Design review of a nanobody against Brevibacillus ADP-heptose synthase

The surface this nanobody covers on Brevibacillus ADP-heptose synthase is a patch of helices and loops, rich in glutamate and aspartate, with hydrophobic side chains set among the acids. All structures here are computed, as is every verdict on whether a mutation strengthens, weakens or preserves binding; nothing is measured.

Target sequence: MSKPFVIEAIMLAIYGELMAPSQPVEYLIPASTIYELDEFIQSPEPIMPLAGDDQYVRKVMQEMSKFFSDPFNRKRLEKGLIAPWSKVPFTFPNGVTLTIVNGEDNAMWGEIFDPVETQLLLTSIRFEVPMITDQPDFQDRILEYVVPVQFYDVEDFEFALEQGISLKELQEP

Starting nanobody: QLQLVESGGGLVQAGGSMRLSCAASRNIIRYTLGWHRQAPGKQRELVAKIQAGVADYADSVKGRFTISRDNTKNTVYLQMNSLKVEDTAVYYCAAKFRHLRGPYWGQGTQVTVSS

Backbone model:
Amino acid sequence: MSKPFVIEAIMLAIYGELMAPSQPVEYLIPASTIYELDEFIQSPEPIMPLAGDDQYVRKVMQEMSKFFSDPFNRKRLEKGLIAPWSKVPFTFPNGVTLTIVNGEDNAMWGEIFDPVETQLLLTSIRFEVPMITDQPDFQDRILEYVVPVQFYDVEDFEFALEQGISLKELQEP
Amino acid sequence: QLQLVESGGGLVQAGGSMRLSCAASRNIIRYTLGWHRQAPGKQRELVAKIQAGVADYADSVKGRFTISRDNTKNTVYLQMNSLKVEDTAVYYCAAKFRHLRGPYWGQGTQVTVSS
């Protein structure tokens, strides 16, 4: 059974281990983070400290963007992402499923979280699925404002995959 | 691609107030915005940053400076009150996008506080 996690698209380019998991995995990816890839690809500012690593990550992002822009895949997304919280899965032979999610906005959270952060949180809450995030400031605000989500660093990914912890199991009254 | 243009700097007497503005060339809602300053002979230092609506300040300016943003105008502000001579510096606007290593920088605006 695939274990689900919420993640933004760019992390799959940065952390190659996420695309080579030890067990079947499903990534719930808010659609807005797919659209954001073009911003990263076009930016003159590096993502990685080493130029070779940065070039590689940009190449992977370009491949991801091309995959979702392919006419067949684009048509599936356009038809499948009409309703709020609709999902479109793309399953790969290595046991990875990329499931694109049509999330809703929450204007109240815009005082604490940006629109992408909001989509990640709302997706995690809606589907009761833990997140993976590498952004310390985001993690700190989740804790400070007591947002009811479970999240893992990438370093903890294989542990989280083995444990299969659901958001429901971690929530306290 | 993102352009940042500061304005509002100038000469002000100690104890006075001044408001800096930074206009961005595109939507800034996804950016962490900040003000840095560099005094003569010193390294550039963070003064204030705002991530969504959450602000953080350097100890030296807490209670005197307020950072704010207007996403509909693509503008970030620094309200500086109770100014001191040691606040004299070139002030730079910065905008950081998630996962990018470096921020985008403005060209800076001079603030001079006279005694």

Numbering is sequential along each chain and follows no antibody scheme. The binder's CDR1 meets target E36 and E39, CDR2 lies along target E111 to F113 and R141, and CDR3 reaches from target E8 and Q135 across F40 to the loop from S43 to P49. Each design is made from and compared with the reference, the best design so far, which is initially the starting nanobody.

The H99S variant's engagement with the target likely fades sharply. In CDR3, H99 hydrogen-bonds to target E8 and Q135 while resting against I10, I14 and F40. The variant has no reliable pose, probably because serine is too short to reach both the polar and the hydrophobic partners.

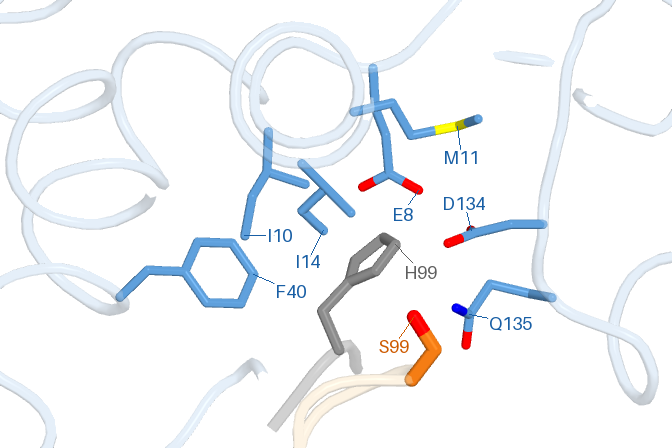
H99S overlaid on the reference pose, with the old side chain gray, the new one orange, and target residues including E8, I10, F40 and Q135 blue. These views use one predicted model apiece and draw its polar contacts as dashes; the text counts only contacts that most of the models share.

Introducing G53R into the binder greatly decreases its predicted affinity. G53 in CDR2 shares a backbone-to-backbone hydrogen bond with target E111, and the variant cannot be placed with confidence. Arginine could make the same bond, so this contact does not explain the loss.

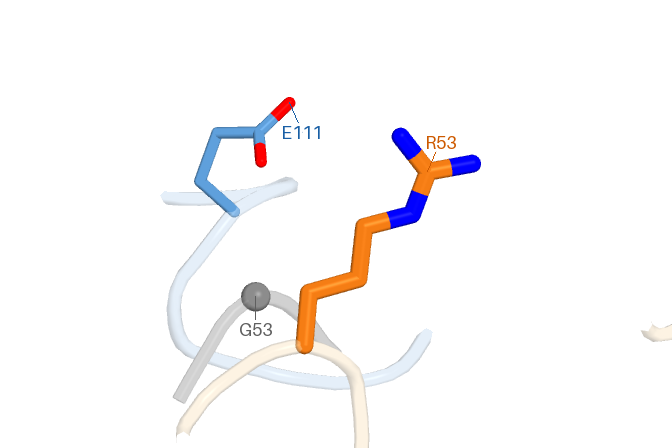
G53R beside target E111.

Modeling suggests that, upon F97Y, the binder loses much of its affinity. F97 in CDR3 lies against target E36, E39 and F40. Tyrosine adds only a hydroxyl, yet no dependable pose emerges, and the cause is unclear.

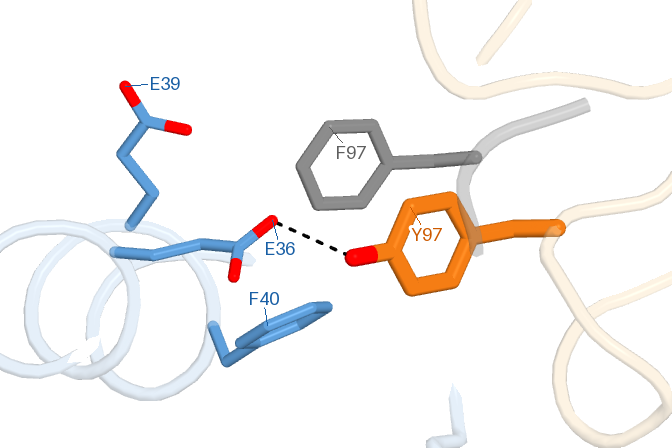
F97Y with target E36, E39 and F40.

If the binder undergoes R98N, its complex is expected to form far less readily. R98 in CDR3 makes salt bridges with target E8, E36 and D114 and touches V116 and Q135. Asparagine has neither the charge nor the length to span these acids, which may be why the binder's position becomes uncertain.

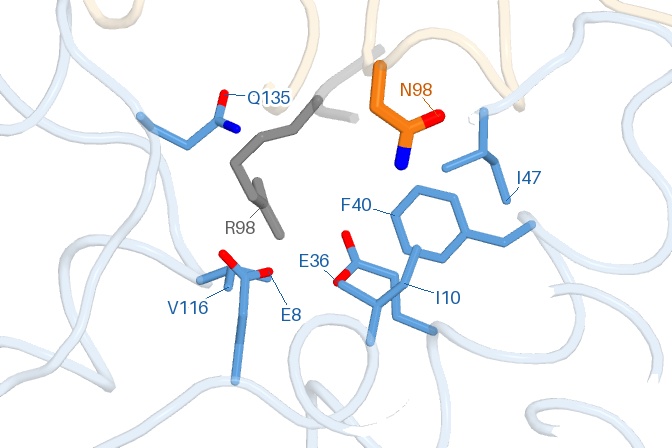
R98N overlaid on the reference pose near target E8, E36, V116 and Q135.

The R98F/Y104N variant's engagement likely weakens severely. Phenylalanine cannot replace the R98 salt bridges, and asparagine removes the CDR3 tyrosine that hydrogen-bonds to target S43 and covers P44 and E45. No trustworthy pose results, and the cost cannot be divided between the mutations.

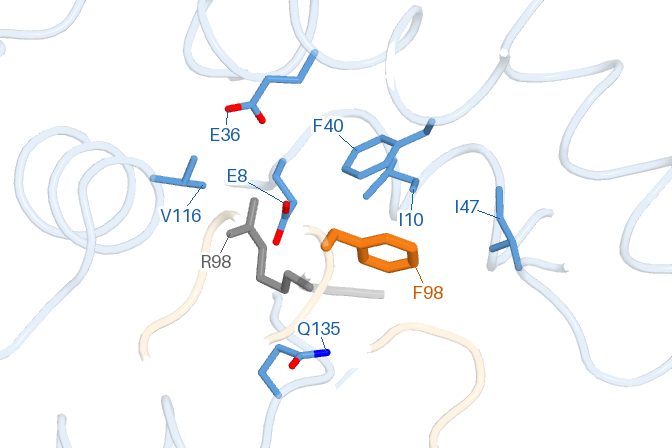
R98F with target E8, E36, V116 and Q135.

Introducing R98Y/R101I sharply lowers predicted affinity. Binder R101 runs along target P46 to P49, its backbone bonded to that of P46, while R98 pairs with the acids. Removing two positive charges against an acidic surface plausibly hurts, but the complex is too uncertain to show what either new residue does.

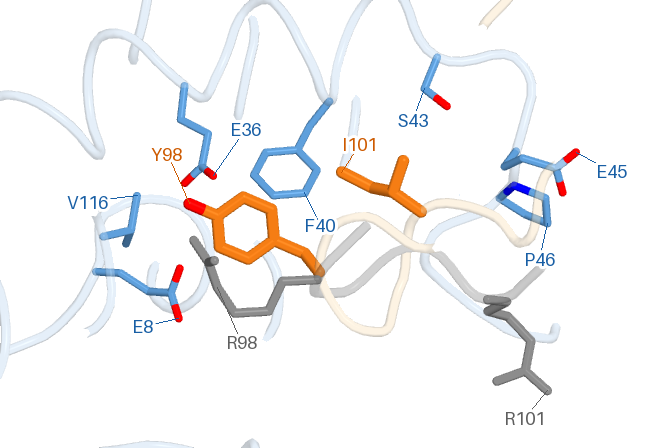
R98Y/R101I overlaid on the reference pose near target E8, E36, F40 and P46.

Modeling suggests a large loss of affinity upon R30N. R30 in CDR1 forms salt bridges with target E36 and E39. A short, neutral amide presumably cannot hold this pair, and the variant finds no convincing placement.

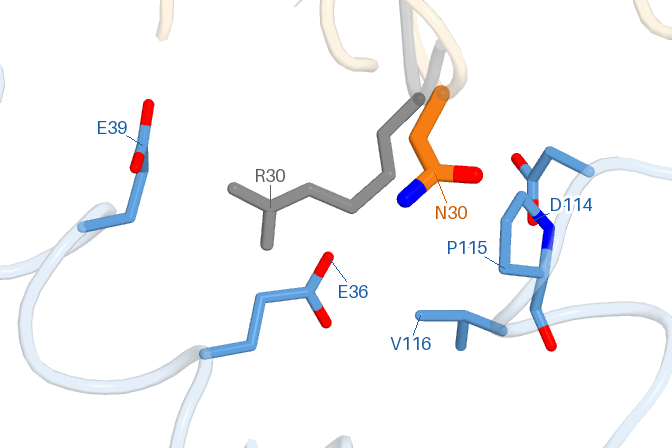
R30N overlaid on the reference pose near target E36, E39 and D114.

With G53R/F97Y, the complex is expected to form about as readily, and the reference stays unchanged. R53 keeps the backbone bond to target E111 and also leans against that residue. Y97 hydrogen-bonds to target E36 and still touches E36 and F40, though no longer E39. Both side chains can therefore be accommodated, but the contacts do not explain why the pair is tolerated when each mutation alone fares so poorly.

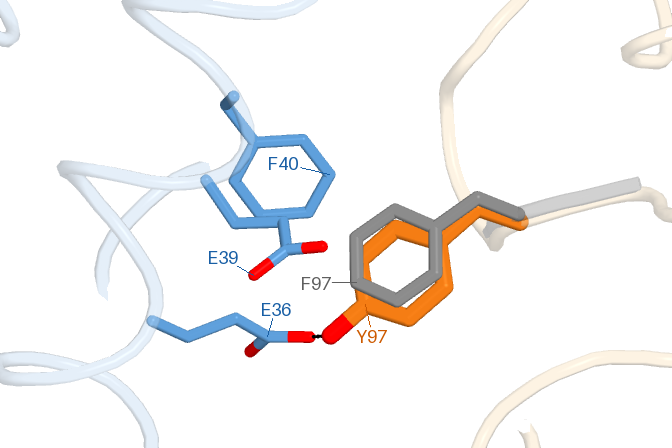
The F97Y mutation of G53R/F97Y, with target E36, E39 and F40.

The H99L variant's engagement likely falls steeply. Leucine might suit target I10, I14 and F40, but it cannot reproduce the histidine side chain's hydrogen bonding near E8 and Q135, and the pose is unresolved. Together with H99S, this suggests that the site needs bulk and polarity in one side chain.

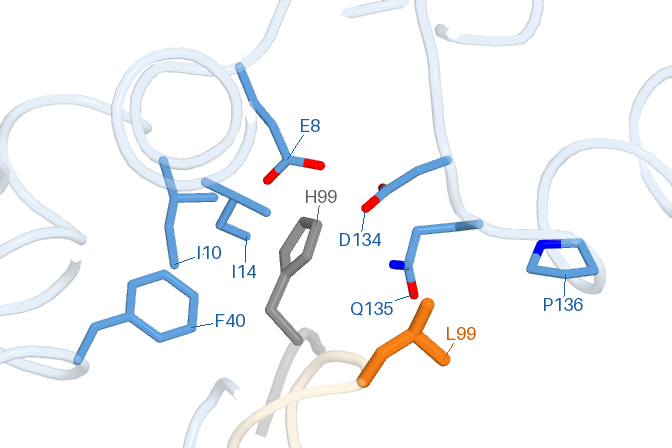
H99L overlaid on the reference pose near target E8, I10, I14, F40 and Q135.

Introducing R30Y greatly reduces computed affinity. Tyrosine is large and can donate a hydrogen bond, but it cannot form salt bridges with target E36 and E39. As with asparagine, no reliable pose remains, which points to charge as the missing property.

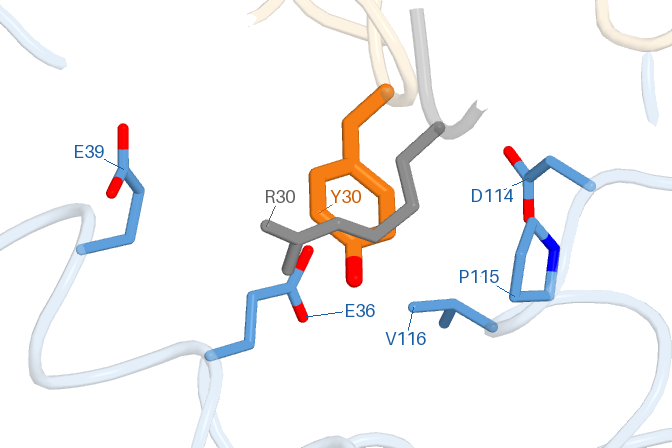
R30Y with target E36, E39 and D114.

Modeling suggests that, upon R101Q, the binder gains affinity, and this design becomes the reference. Where arginine followed target P46 to P49, glutamine touches P46 and I47 and hydrogen-bonds to the P46 backbone. The pose also shifts. Binder R26 trades its salt bridge with target E39 for one with E45, binder L2 gains a backbone hydrogen bond to E45, and binder R30 reaches target E8. Meanwhile Y31 and A52 lose their respective contacts with target E39 and I112. This loop apparently needs no positive charge at position 101, though the gain may owe as much to the rearrangement as to glutamine itself.

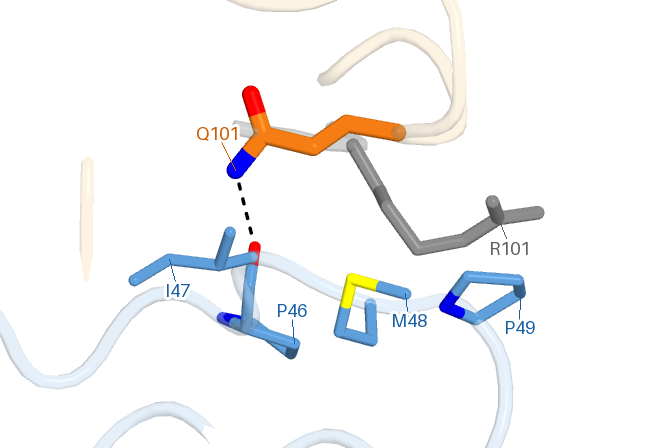
R101Q with target P46, I47, M48 and P49.

If the binder undergoes A52D, its complex is predicted to form far less readily. A52 in CDR2 sits against target F113. The variant cannot be positioned reliably, perhaps because aspartate brings negative charge to a hydrophobic contact flanked by target E111 and D114.

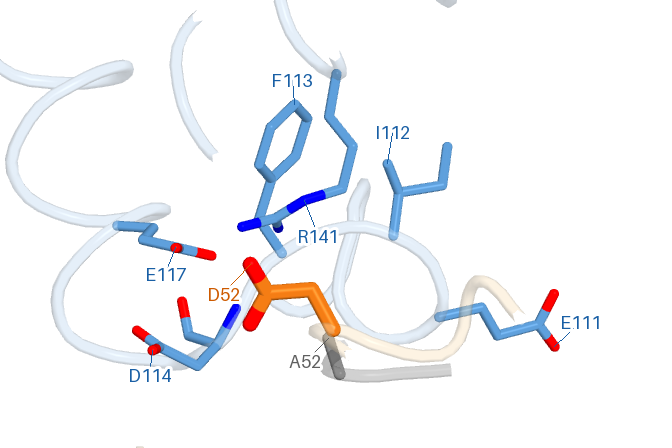
A52D overlaid on the reference pose near target E111, I112, F113 and D114.

The R30V variant's engagement likely drops heavily. In the current reference, R30 bridges target E8, E36 and D114 and touches V116. Valine offers these acids nothing and yields no credible pose. Polar, aromatic and aliphatic replacements have now all fared badly, consistent with a need for a long, positive side chain.

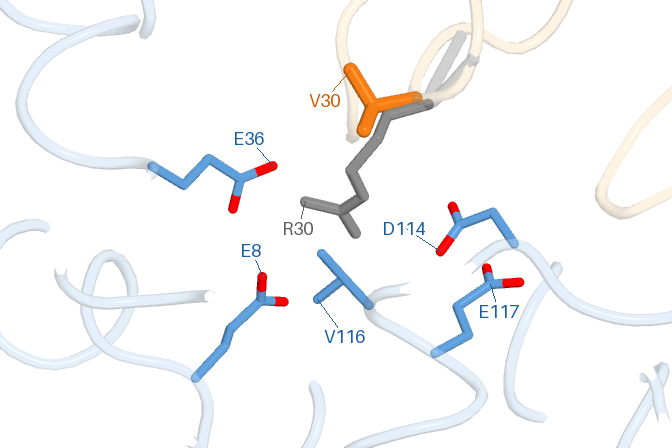
R30V overlaid on the reference pose near target E8, E36, D114 and V116.

Introducing R98W strongly decreases predicted affinity. In this reference, R98 pairs with target E8 and D134 and touches I14 and Q135. Tryptophan contacts all of these plus I10 and M11, but the salt bridges disappear, as does a backbone hydrogen bond from binder H99 to target Q135. Broader packing seems a poor exchange for those polar interactions.

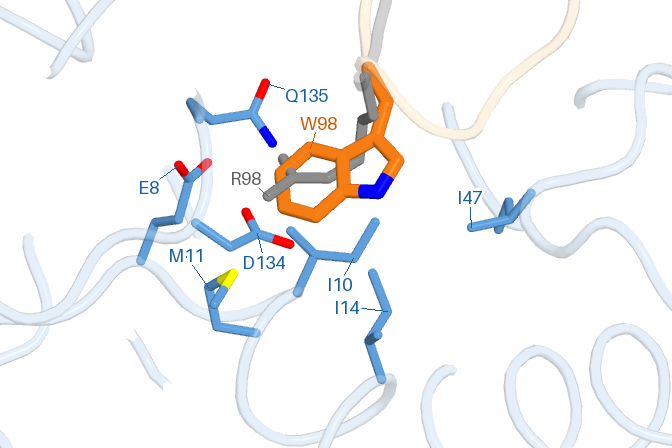
R98W with target E8, I10, M11, I14, D134 and Q135.

Modeling suggests that L100G costs the binder much of its affinity. L100 in CDR3 only grazes target Y15, M48 and P49, and glycine brushes E45, P46 and I47 in a shifted pose. Binder R30 gains target E39 but loses E8, binder Q51 gains hydrogen bonds to target E117 and R141, and binder L2 and R26 both release target E45. Since leucine's own contacts are so light, the loss may reflect the shift or a more flexible CDR3.

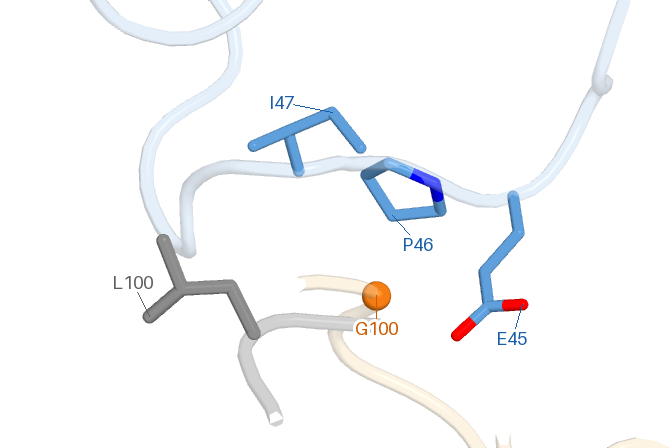
L100G, with the reference binder overlaid on the new pose, near target E45, P46 and I47.

With R98H, the complex is expected to form much less readily. Histidine is shorter than arginine and mostly uncharged at neutral pH, so it probably cannot sustain the salt bridges to target E8 and D134. The modelled placement is unreliable.

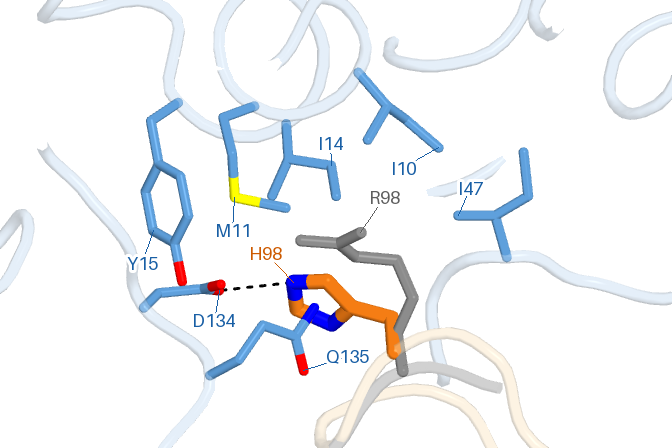
R98H overlaid on the reference pose near target I10, I14, D134 and Q135.

The Q51H variant's engagement likely intensifies, and the mutation joins R101Q in the reference. Q51 in CDR2 hydrogen-bonds to target D137 and rests against D137 and R141. Histidine keeps the R141 contact but bonds to target D114 and E117 instead, while binder A52 regains target I112. The compact ring, with its two nitrogens, appears well suited to these neighbouring carboxylates.

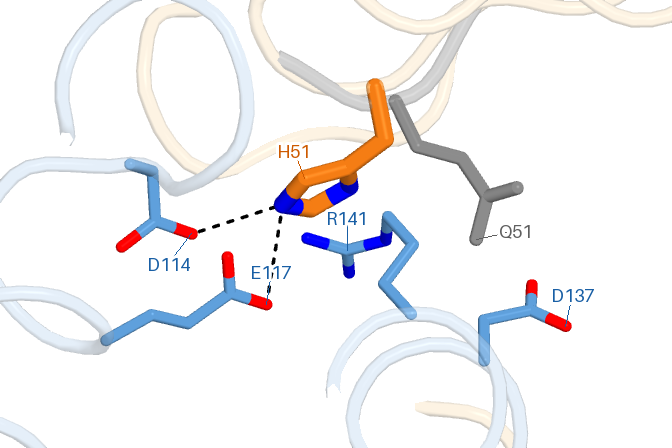
Q51H with target D114, E117, D137 and R141.

Introducing G53N/F97M increases predicted affinity, and both mutations are kept. N53 preserves the backbone bond to target E111 and adds another hydrogen bond and packing with that residue. M97 lies against target F40, as phenylalanine does in the reference. The pose shifts, bringing binder R30 and Y31 back to target E39 and binder R98 back to target E36. Binder L2, R26 and R30 lose their links to target E45, S43 and E8, respectively. Both the added E111 bond and the repositioning could contribute, and neither mutation is tested alone.

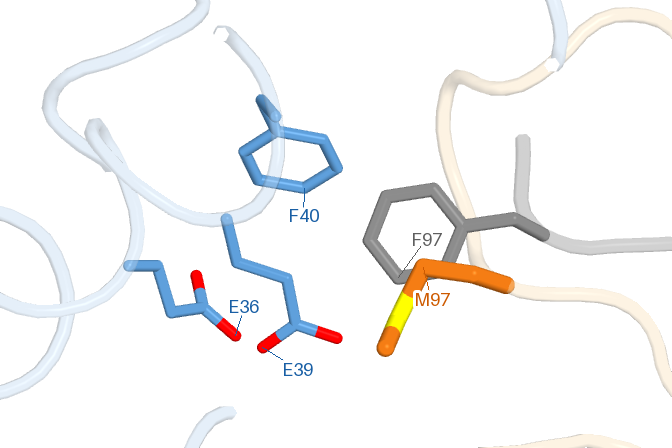
The F97M mutation of G53N/F97M, with target E36, E39 and F40.

The best design overall is Q51H/G53N/F97M/R101Q. It is predicted to bind far better than the starting nanobody, and its interface is modelled with confidence.

Final sequence: QLQLVESGGGLVQAGGSMRLSCAASRNIIRYTLGWHRQAPGKQRELVAKIHANVADYADSVKGRFTISRDNTKNTVYLQMNSLKVEDTAVYYCAAKMRHLQGPYWGQGTQVTVSS

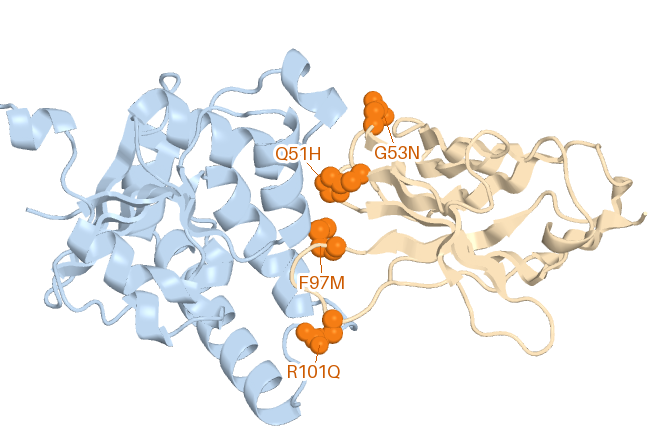
The whole final complex, with the target pale blue, the binder pale orange and the side chains of Q51H/G53N/F97M/R101Q as orange spheres.

The predictions favor a binder that meets this target's acids with arginine at positions 30 and 98, covering target E8, E36 and E39 between them. They also favor histidine at 99, which combines hydrogen bonds to target E8 and Q135 with packing against I10, I14 and F40. In the rest of CDR3, the preferred design has hydrophobic M97 and L100 on target F40, neutral Q101 along target P46 to P49, and Y104 beside target S43, although the tyrosine's own contribution is not isolated. In CDR2, it has small, nonpolar A52 against target I112 and F113, flanked by hydrogen-bond donors: H51 for target D114 and E117, and N53 for target E111.

The predictions disfavor neutral replacements at binder positions 30 and 98, even large ones, along with serine or leucine at 99, aspartate at 52 and glycine at 100. Positions 53 and 97 are best judged together, since their computed effects do not simply add.